Mutating a minibinder against a bacterial alpha/beta hydrolase

A tryptophan on a beta strand, surrounded by other nonpolar side chains, is the landmark of this site on a bacterial alpha/beta hydrolase. A 68-residue minibinder meets the site with both helices and strands.

Target sequence, possibly one domain of the protein: MENIKLISKGITCSAWYIPATTDKYMNSRGRPCVVMANGFGGTKDTGLLNFAEPLSKAGFDTFIFDYRGFGESGGFPRQNVSYKNQREDYHAAIAAVRSLPNIDRNRIALWGTS

Starting binder: MEFFEILSKNGNENLDISKLENLAKEILKKVLEYYGEIDYDFLESETEDYKIIRVPFKGEELIVFLEK

Predicted complex (target, then binder):
Amino acid sequence: MENIKLISKGITCSAWYIPATTDKYMNSRGRPCVVMANGFGGTKDTGLLNFAEPLSKAGFDTFIFDYRGFGESGGFPRQNVSYKNQREDYHAAIAAVRSLPNIDRNRIALWGTS
Amino acid sequence: MEFFEILSKNGNENLDISKLENLAKEILKKVLEYYGEIDYDFLESETEDYKIIRVPFKGEELIVFLEK
């Protein structure tokens, strides 16, 4: 697991990058990646690793980040849910993932729960 | 737990949506099978910009979004 920082609208956000433990889905462009963040009030340390673990073992990279105002990410006010801001943060996370080595920029999936 | 709809659009390459749908289902399948779920059906829907694949899981839904 690697700690990565990304910038969303000038604010530093915190992420964990978890490479796959196998190359089952590796191709000439790299491995697919699943981008995750918690919903309202959650942070990357509250349970998303339960989904990242089976995905890493199956051959998927995972990228788990905190929205602005949450967890280890910067930004104020703290713990303020904003649909617009969180959408921006996801776009910044996708851009960060596409800059990583060995990730197939054509196979990035967004993970959600309800 | 809510999530945001996020685009993963590759503007400089052609996407094969059927391959991405298979990827999304494989992602969900690997999680479900790891936790011992054997009876599940994918729920598929679509917006102008996204393909959406959902599956019930432990009183919630697991969801994958694919940019068209």
């Amino acid at each position: 697991m690697e700690n990565i920082k990304l910038i969303s609208k000038g604010i530093t956000c915190s992420a964990w990058y978890i490479p796959a433990t196998t190359d089952k889905y590796m191709n000439s462009r790299g491995r697919p990646c699943v981008v995750m963040a918690n919903g309202f009030g959650g942070t990357k340390d509250t349970g998303l690793l339960n989904f990242a673990e089976p995905l890493s073992k199956a051959g998927f990279d995972t990228f788990i980040f905190d929205y602005r105002g949450f967890g280890e990410s910067g930004g104020f006010p703290r713990q303020n849910v904003s649909y617009k801001n969180q959408r921006e943060d996801y776009h910044a996370a996708i851009a960060a993932v596409r800059s990583l080595p060995n990730i197939d920029r054509n196979r990035i999936a967004l993970w959600g729960t309800s | 737990m809510e999530f945001f709809e996020i685009l993963s659009k590759n503007g400089n390459e052609n996407l094969d949506i059927s391959k991405l749908e298979n990827l999304a289902k494989e992602i969900l399948k690997k999680v479900l099978e790891y936790y011992g779920e054997i009876d599940y059906d994918f729920l598929e829907s679509e917006t102008e910009d996204y393909k959406i694949i959902r599956v019930p899981f432990k009183g919630e839904e697991l969801i994958v979004f694919l940019e068209k």

Every structure and outcome here is a model's prediction, plausible but untested by experiment. Each mutant is made from the working design, the best so far, and replaces it only if predicted to bind better.

1. Does L62I sacrifice binding strength? Result: Yes, predicted strength falls. Leu62, on the binder's third strand, rests against target Phe51 and Trp111, and with isoleucine there the binder cannot be placed reliably. The two side chains are equally large and similarly nonpolar, so shape is the likely cause: isoleucine branches closer to the backbone.

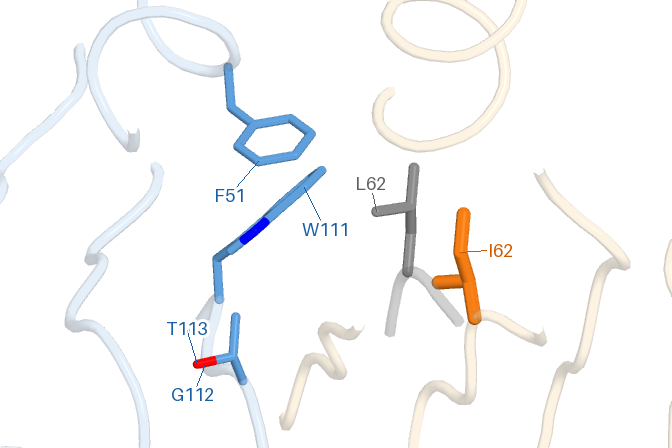
L62I is shown with the old side chain in gray, the new one in orange, and target Phe51, Trp111, Gly112 and Thr113 in blue. Each close-up shows one of several predicted models, with close polar atoms joined by dashes; only those that persist from model to model count as bonds in the text.

2. Would L23A hurt the binder's grip? Result: No, binding is expected to hold steady. Leu23, on the binder's second helix, contacts target Pro32, Phe60 and Arg107, while alanine keeps no lasting contact. The binder shifts, losing the hydrogen bond from its Glu26 to target Tyr25 and gaining one from its Ser8 to target Arg98, which may offset the losses.

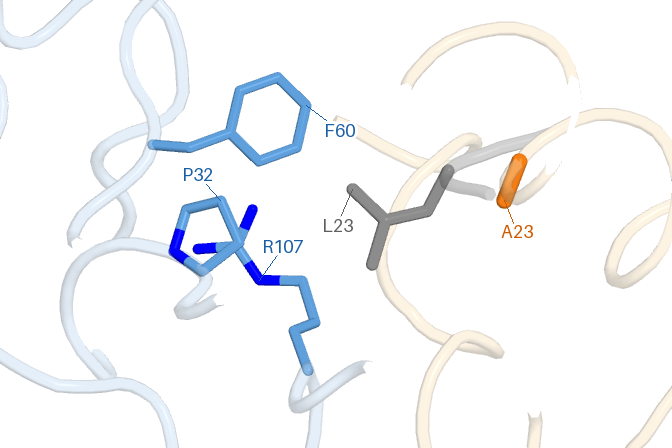
L23A is shown beside target Pro32, Phe60 and Arg107.

3. Had the binder carried L62R, would it hold the target more firmly? Result: No, less firmly, by prediction. No dependable bound arrangement emerges. Arginine brings a charge to where leucine meets target Phe51 and Trp111, and shielding that charge from water is probably costly.

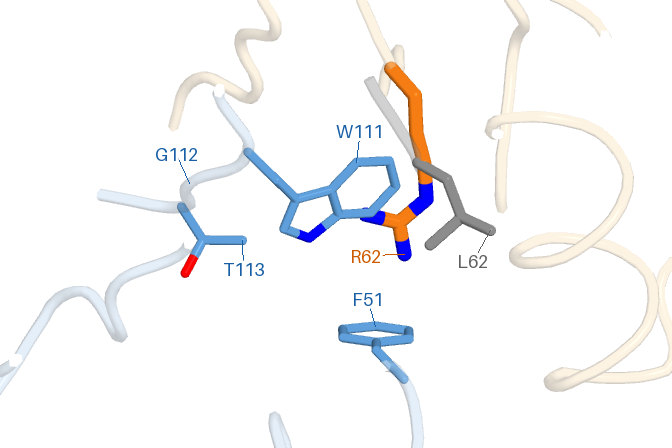
L62R is shown beside target Phe51, Trp111, Gly112 and Thr113.

4. Does L62V cost binding strength? Result: Yes, the predicted loss is large. The binder again has no trustworthy placement. Valine branches early like isoleucine and is a carbon smaller, so it plausibly falls even further short of target Phe51 and Trp111. Leu62 stays in the working design.

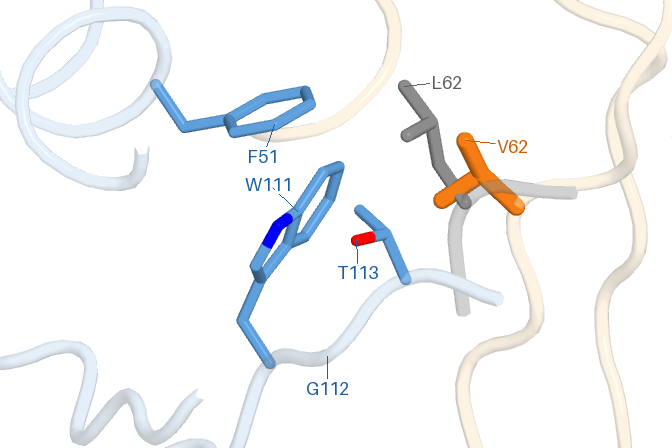
L62V is shown beside target Phe51, Trp111, Gly112 and Thr113.

5. Would L28G with E60R hurt the grip? Result: Yes, modelled binding weakens greatly. Binder Leu28 lies against target Trp111, and binder Glu60 only grazes target Thr113 and Ser114. The mutant cannot be positioned with confidence. Glycine removes a nonpolar contact and tends to loosen helices, which makes it a suspect, but the two mutations are not tested apart.

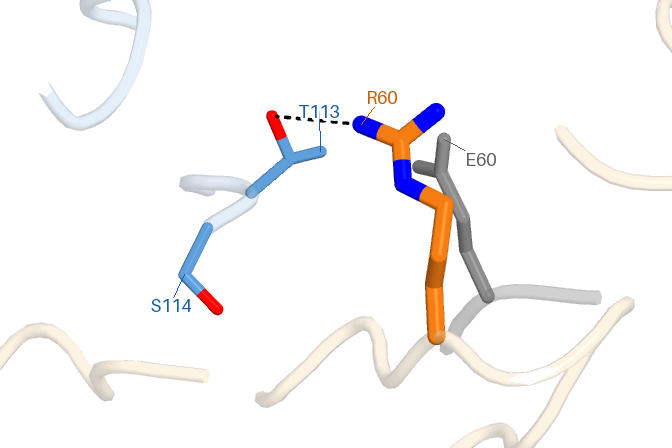
E60R is shown beside target Thr113 and Ser114.

6. With N10D and E61A, would the binder hold on more firmly? Result: No, the predicted hold is weaker. Binder Asn10 brushes target Arg98, while binder Glu61 makes a backbone hydrogen bond with target Ser114. Alanine could make that bond too, and aspartate might be expected to suit an arginine. With the mutant's placement uncertain, the contacts do not explain the loss.

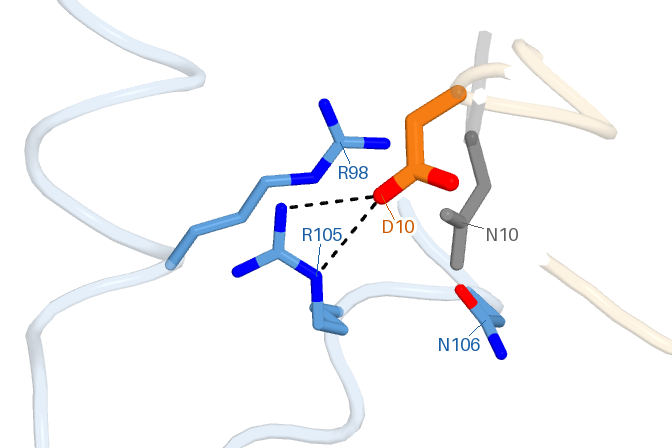
N10D is shown beside target Arg98, Arg105 and Asn106.

7. Do L23T and I63V together sacrifice strength? Result: Yes, a great deal of computed strength is lost. Binder Leu23 meets target Pro32, Phe60 and Arg107, and binder Ile63 both touches target Gly112 and pairs with its backbone. The mutant yields no reliable complex. Since alanine is tolerated at position 23, losing leucine alone seems an insufficient reason. Threonine's poor fit in helices, valine's shorter reach, or both could be responsible.

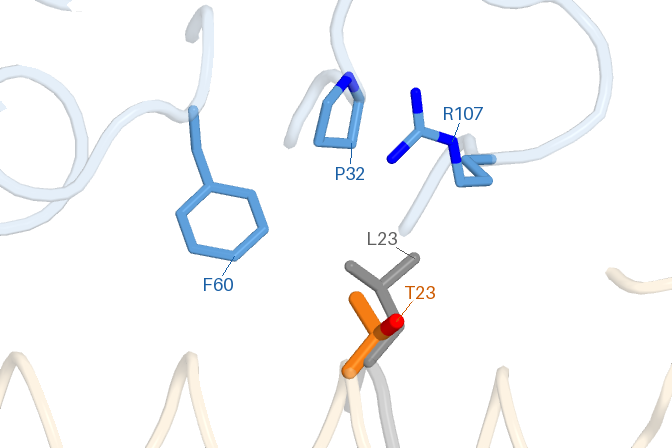
L23T is shown beside target Pro32, Phe60 and Arg107.

8. Would E2V loosen the grip? Result: Yes, it is predicted to weaken binding. Glu2, at the start of the binder's first helix, hardly reaches target Thr113, yet with valine the model cannot settle where the binder sits. So faint a contact does not account for the change.

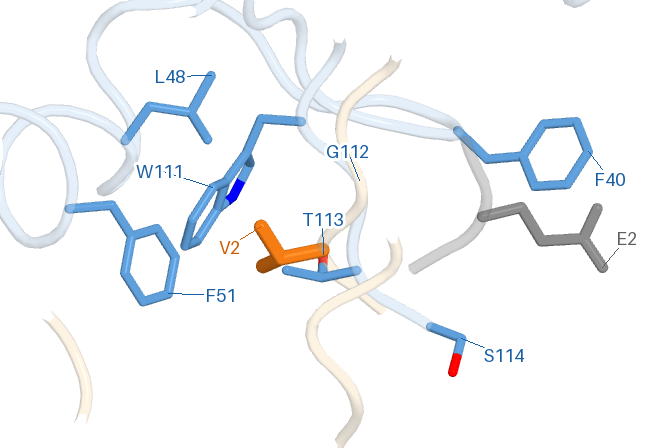
E2V, laid onto the earlier design's pose, is shown near target residues including Phe40, Phe51, Trp111 and Thr113.

9. Had the binder carried F4P, would it hold more firmly? Result: Yes, more firmly, by prediction. Binder Phe4 leans on target Tyr90, whereas proline just skims target Tyr83, and binder Asn12 gains a contact with target Asn106. Proline is often tolerated in a helix's first turn and may alter how this end sits, though the contacts offer no clear reason for the gain. F4P joins the working design.

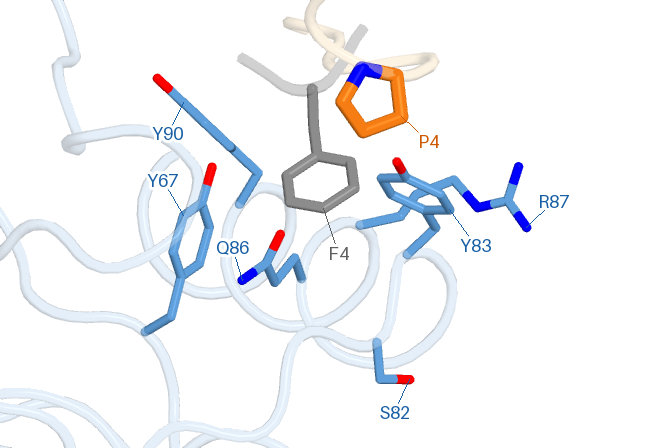
F4P is shown near target residues including Tyr83, Gln86, Arg87 and Tyr90.

10. Does I6F sacrifice binding strength? Result: No, predicted strength improves. In the working design, Ile6 on the first helix touches target Leu110. Phenylalanine instead lies against Arg87 and Tyr90 on a target helix, while binder Leu15 leaves target Asn106. A flat ring suits both arginine and tyrosine as neighbours, which probably explains the benefit. I6F is carried forward.

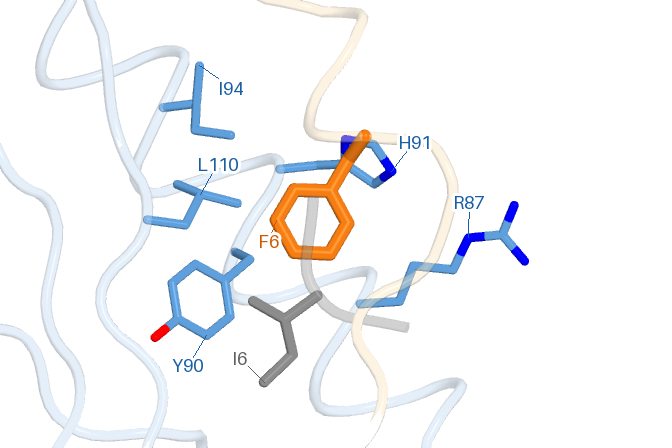
I6F, with the old binder laid onto the new pose, is shown beside target Arg87, Tyr90, His91, Ile94 and Leu110.

11. Would P4F hurt the grip? Result: Yes, predicted binding is far weaker. This restores the original residue, now alongside binder Phe6. Neither proline nor phenylalanine at position 4 keeps a contact with the target, and binder Leu15 regains target Asn106. The contacts leave this large loss unexplained.

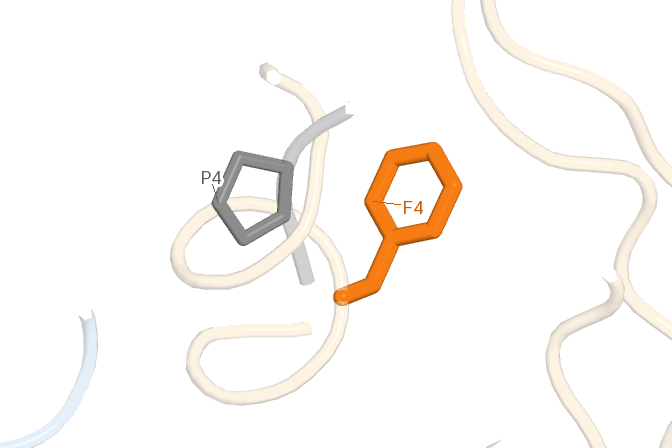
P4F is shown with the old binder laid onto the new pose and no target residue close enough to draw.

12. With E61Y, would the binder hold on more firmly? Result: No, about as firmly as before in the model. Binder Glu61 has no persistent contact in the current working design. Tyrosine makes a backbone hydrogen bond with target Ser114, while binder Tyr35 stops packing against target Asn50. That bond does not need an aromatic ring, so the new side chain seems to add little.

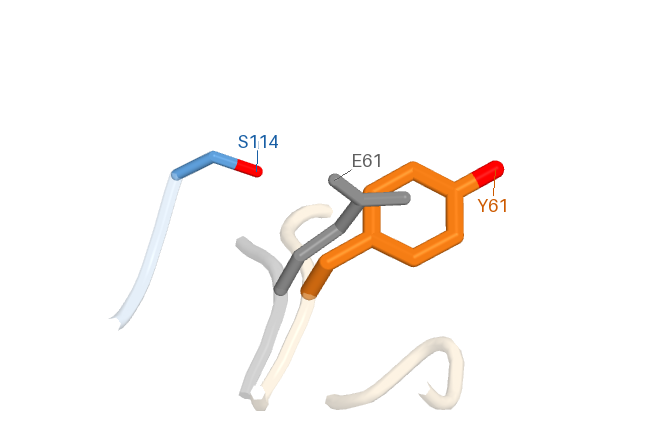
E61Y is shown beside target Ser114.

13. Does I63M cost binding strength? Result: No, computed strength is preserved. On the binder's third strand, methionine keeps isoleucine's backbone bond and packing with target Gly112, and also reaches target Thr113 and Ser114 as the binder shifts. The price of ordering a flexible side chain may cancel the added contact.

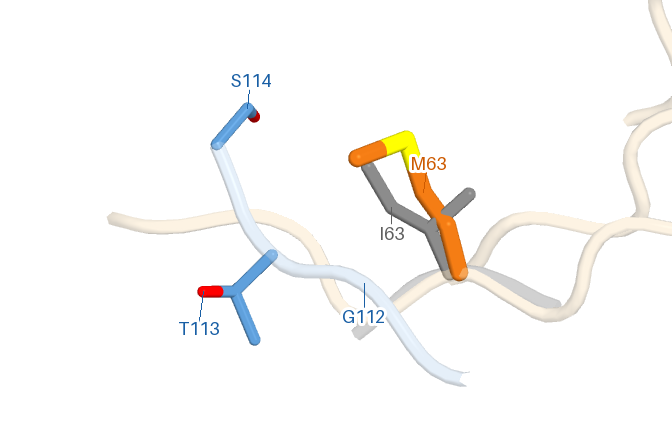
I63M is shown beside target Gly112, Thr113 and Ser114.

14. Would P4F with E5S hurt the grip? Result: Yes, binding is expected to weaken. Binder position 4 stays without a lasting contact, serine loses Glu5's faint touch on target Arg87, and binder Phe3 picks up target Phe40. The loss is smaller than with P4F alone, so E5S may compensate in part.

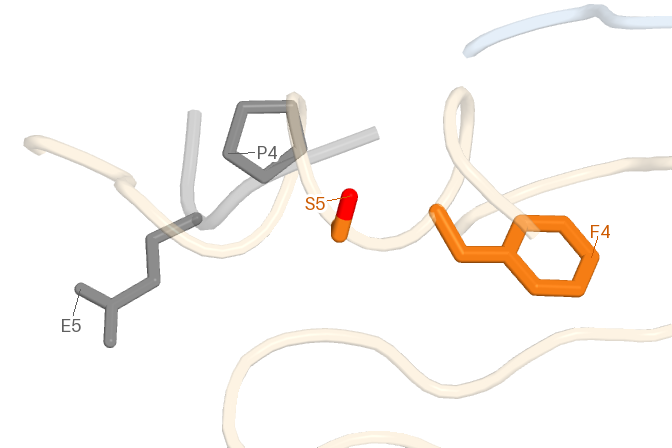
E5S and P4F are shown with the old binder laid onto the new pose and no target residue within drawing range.

15. Had the binder carried P4F and L20D, would it hold more firmly? Result: Yes, the predicted hold is firmer. Leu20, in a binder loop, only brushes target Asn106, and neither new residue stays in touch with the target. Nearby, however, binder Leu15 settles against target His91 and Ile94, and the backbone of binder Asp16 hydrogen-bonds to target Arg98. Binder Leu23 and Tyr35 lose their packing with target Phe60 and Asn50, respectively. Because P4F alone is harmful in the same working design, the rescue points to L20D. A water-loving aspartate may favor a loop shape that brings its neighbours to the target. Both mutations are kept.

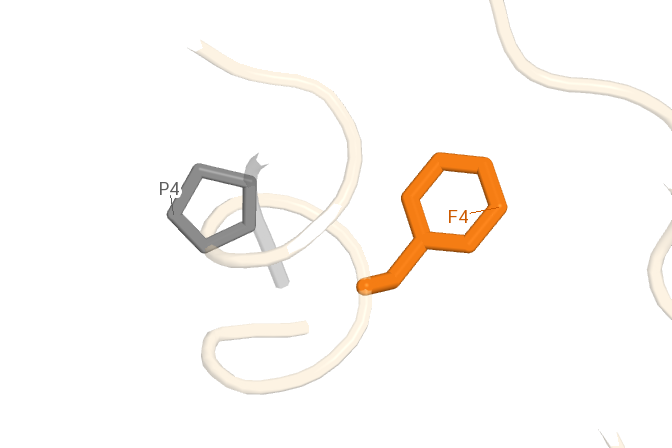
P4F is shown with the old binder laid onto the new pose and no target residue near enough to appear.

16. Does E2P sacrifice binding strength? Result: No, predicted strength is about the same. Neither residue engages the target consistently, and proline so near the binder's start probably disturbs little. The earlier valine was tested in a different working design, so the two are not directly comparable.

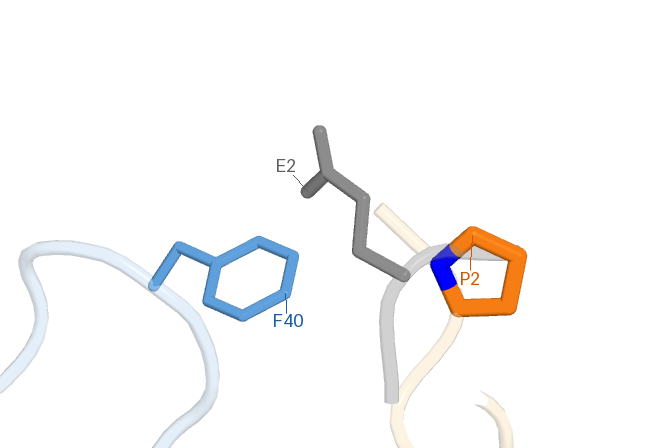
E2P is shown beside target Phe40.

17. Would L7R with L66N loosen the grip? Result: Yes, modelled binding drops sharply. Binder Leu7 lightly touches target Arg87 and Leu110, whereas arginine grazes target Ser114. Asparagine loses binder Leu66's slight contact with target Ala109. The binder moves, separating its Phe6, Ile17 and Ile63 from target Tyr83, Ile108 and Thr113, respectively. Repulsion from target Arg87 or a less stable third strand could contribute, but neither mutation is isolated.

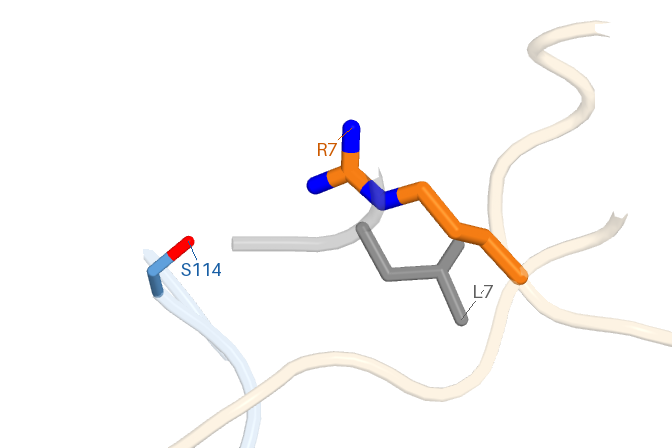
L7R, with the old binder laid onto the new pose, is shown beside target Ser114.

18. With L7F and I17V, would the binder hold on more firmly? Result: No, about as firmly, by prediction. Binder Phe7 replaces leucine's light contacts with packing against target Tyr90 and Leu110. In the binder's loop, Val17 meets target Ile108 and Leu110 as isoleucine does, and binder Leu23 regains target Phe60. Both positions stay nonpolar, which may be why the pair is tolerated, but the added contacts bring no net gain.

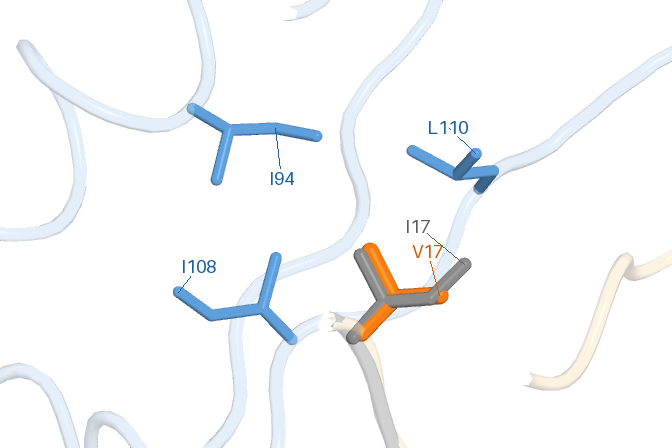
I17V is shown beside target Ile94, Ile108 and Leu110.

19. Do E60F and F65L together sacrifice strength? Result: No, predicted strength improves. Both lie on the binder's third strand. Where Glu60 skims target Thr113 and Ser114, the new phenylalanine rests on target Phe51 and Thr113, and binder Phe57 gives up its own contact with Phe51. Binder Leu65 keeps the backbone bond to target Leu110 and adds packing against it. Either could improve the nonpolar fit, so the credit cannot be divided. Both are kept.

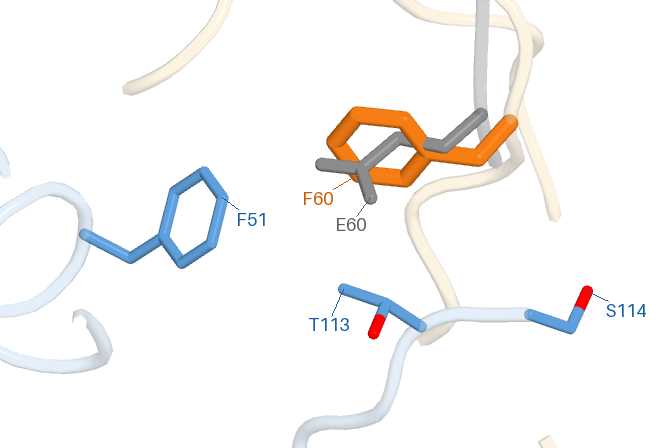
E60F is shown beside target Phe51, Thr113 and Ser114.

The best design is mutant 19, which carries I6F, L20D, E60F and F65L, with position 4 back to phenylalanine. It is predicted to bind far better than the start, and its interface is modelled with confidence.

Final binder: MEFFEFLSKNGNENLDISKDENLAKEILKKVLEYYGEIDYDFLESETEDYKIIRVPFKGFELIVLLEK

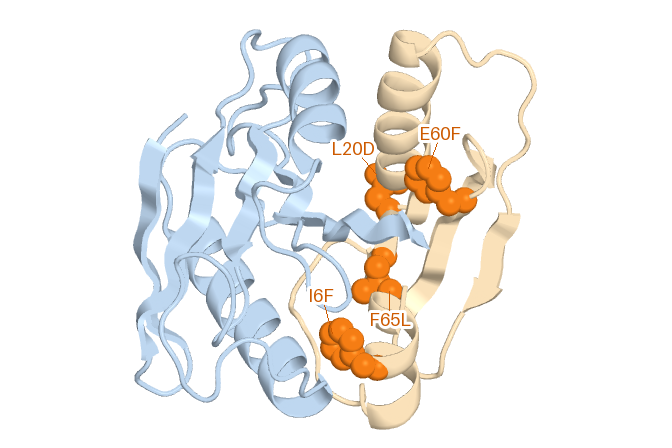
The whole final complex is shown with the target pale blue, the binder pale orange, and side chains that differ from the start as orange spheres.

The predictions favor a binder that covers target Phe51 and Trp111 with well-fitted nonpolar side chains. Binder Leu62 does better than isoleucine, valine or arginine, and Ile27, Leu28 and Val31 complete the cover from the second helix. At its rim, binder Glu26, Tyr34 and Tyr35 hydrogen-bond to target Tyr25, Glu53 and Asn50, though these positions were never varied. Binder positions 61, 63 and 65 pair with the backbone of the target's last strand and allow some side-chain variety, with binder Phe60 and Leu65 favored as a pair.

Against the target helix bearing Arg87 and Tyr90, the predictions favor an aromatic ring at binder position 6. The preferred binder loop has aspartate at position 20, nonpolar residues at 15 and 17, and Asp16 in a salt bridge with target Arg98. They argue against replacing binder Leu62 with a charged or early-branching residue, against E2V in the starting design, and against combining Phe4 with Phe6 while Leu20 remains. They also strongly disfavor the pairs L28G with E60R, L23T with I63V, and L7R with L66N, each of which trades at least one leucine for glycine or a polar residue.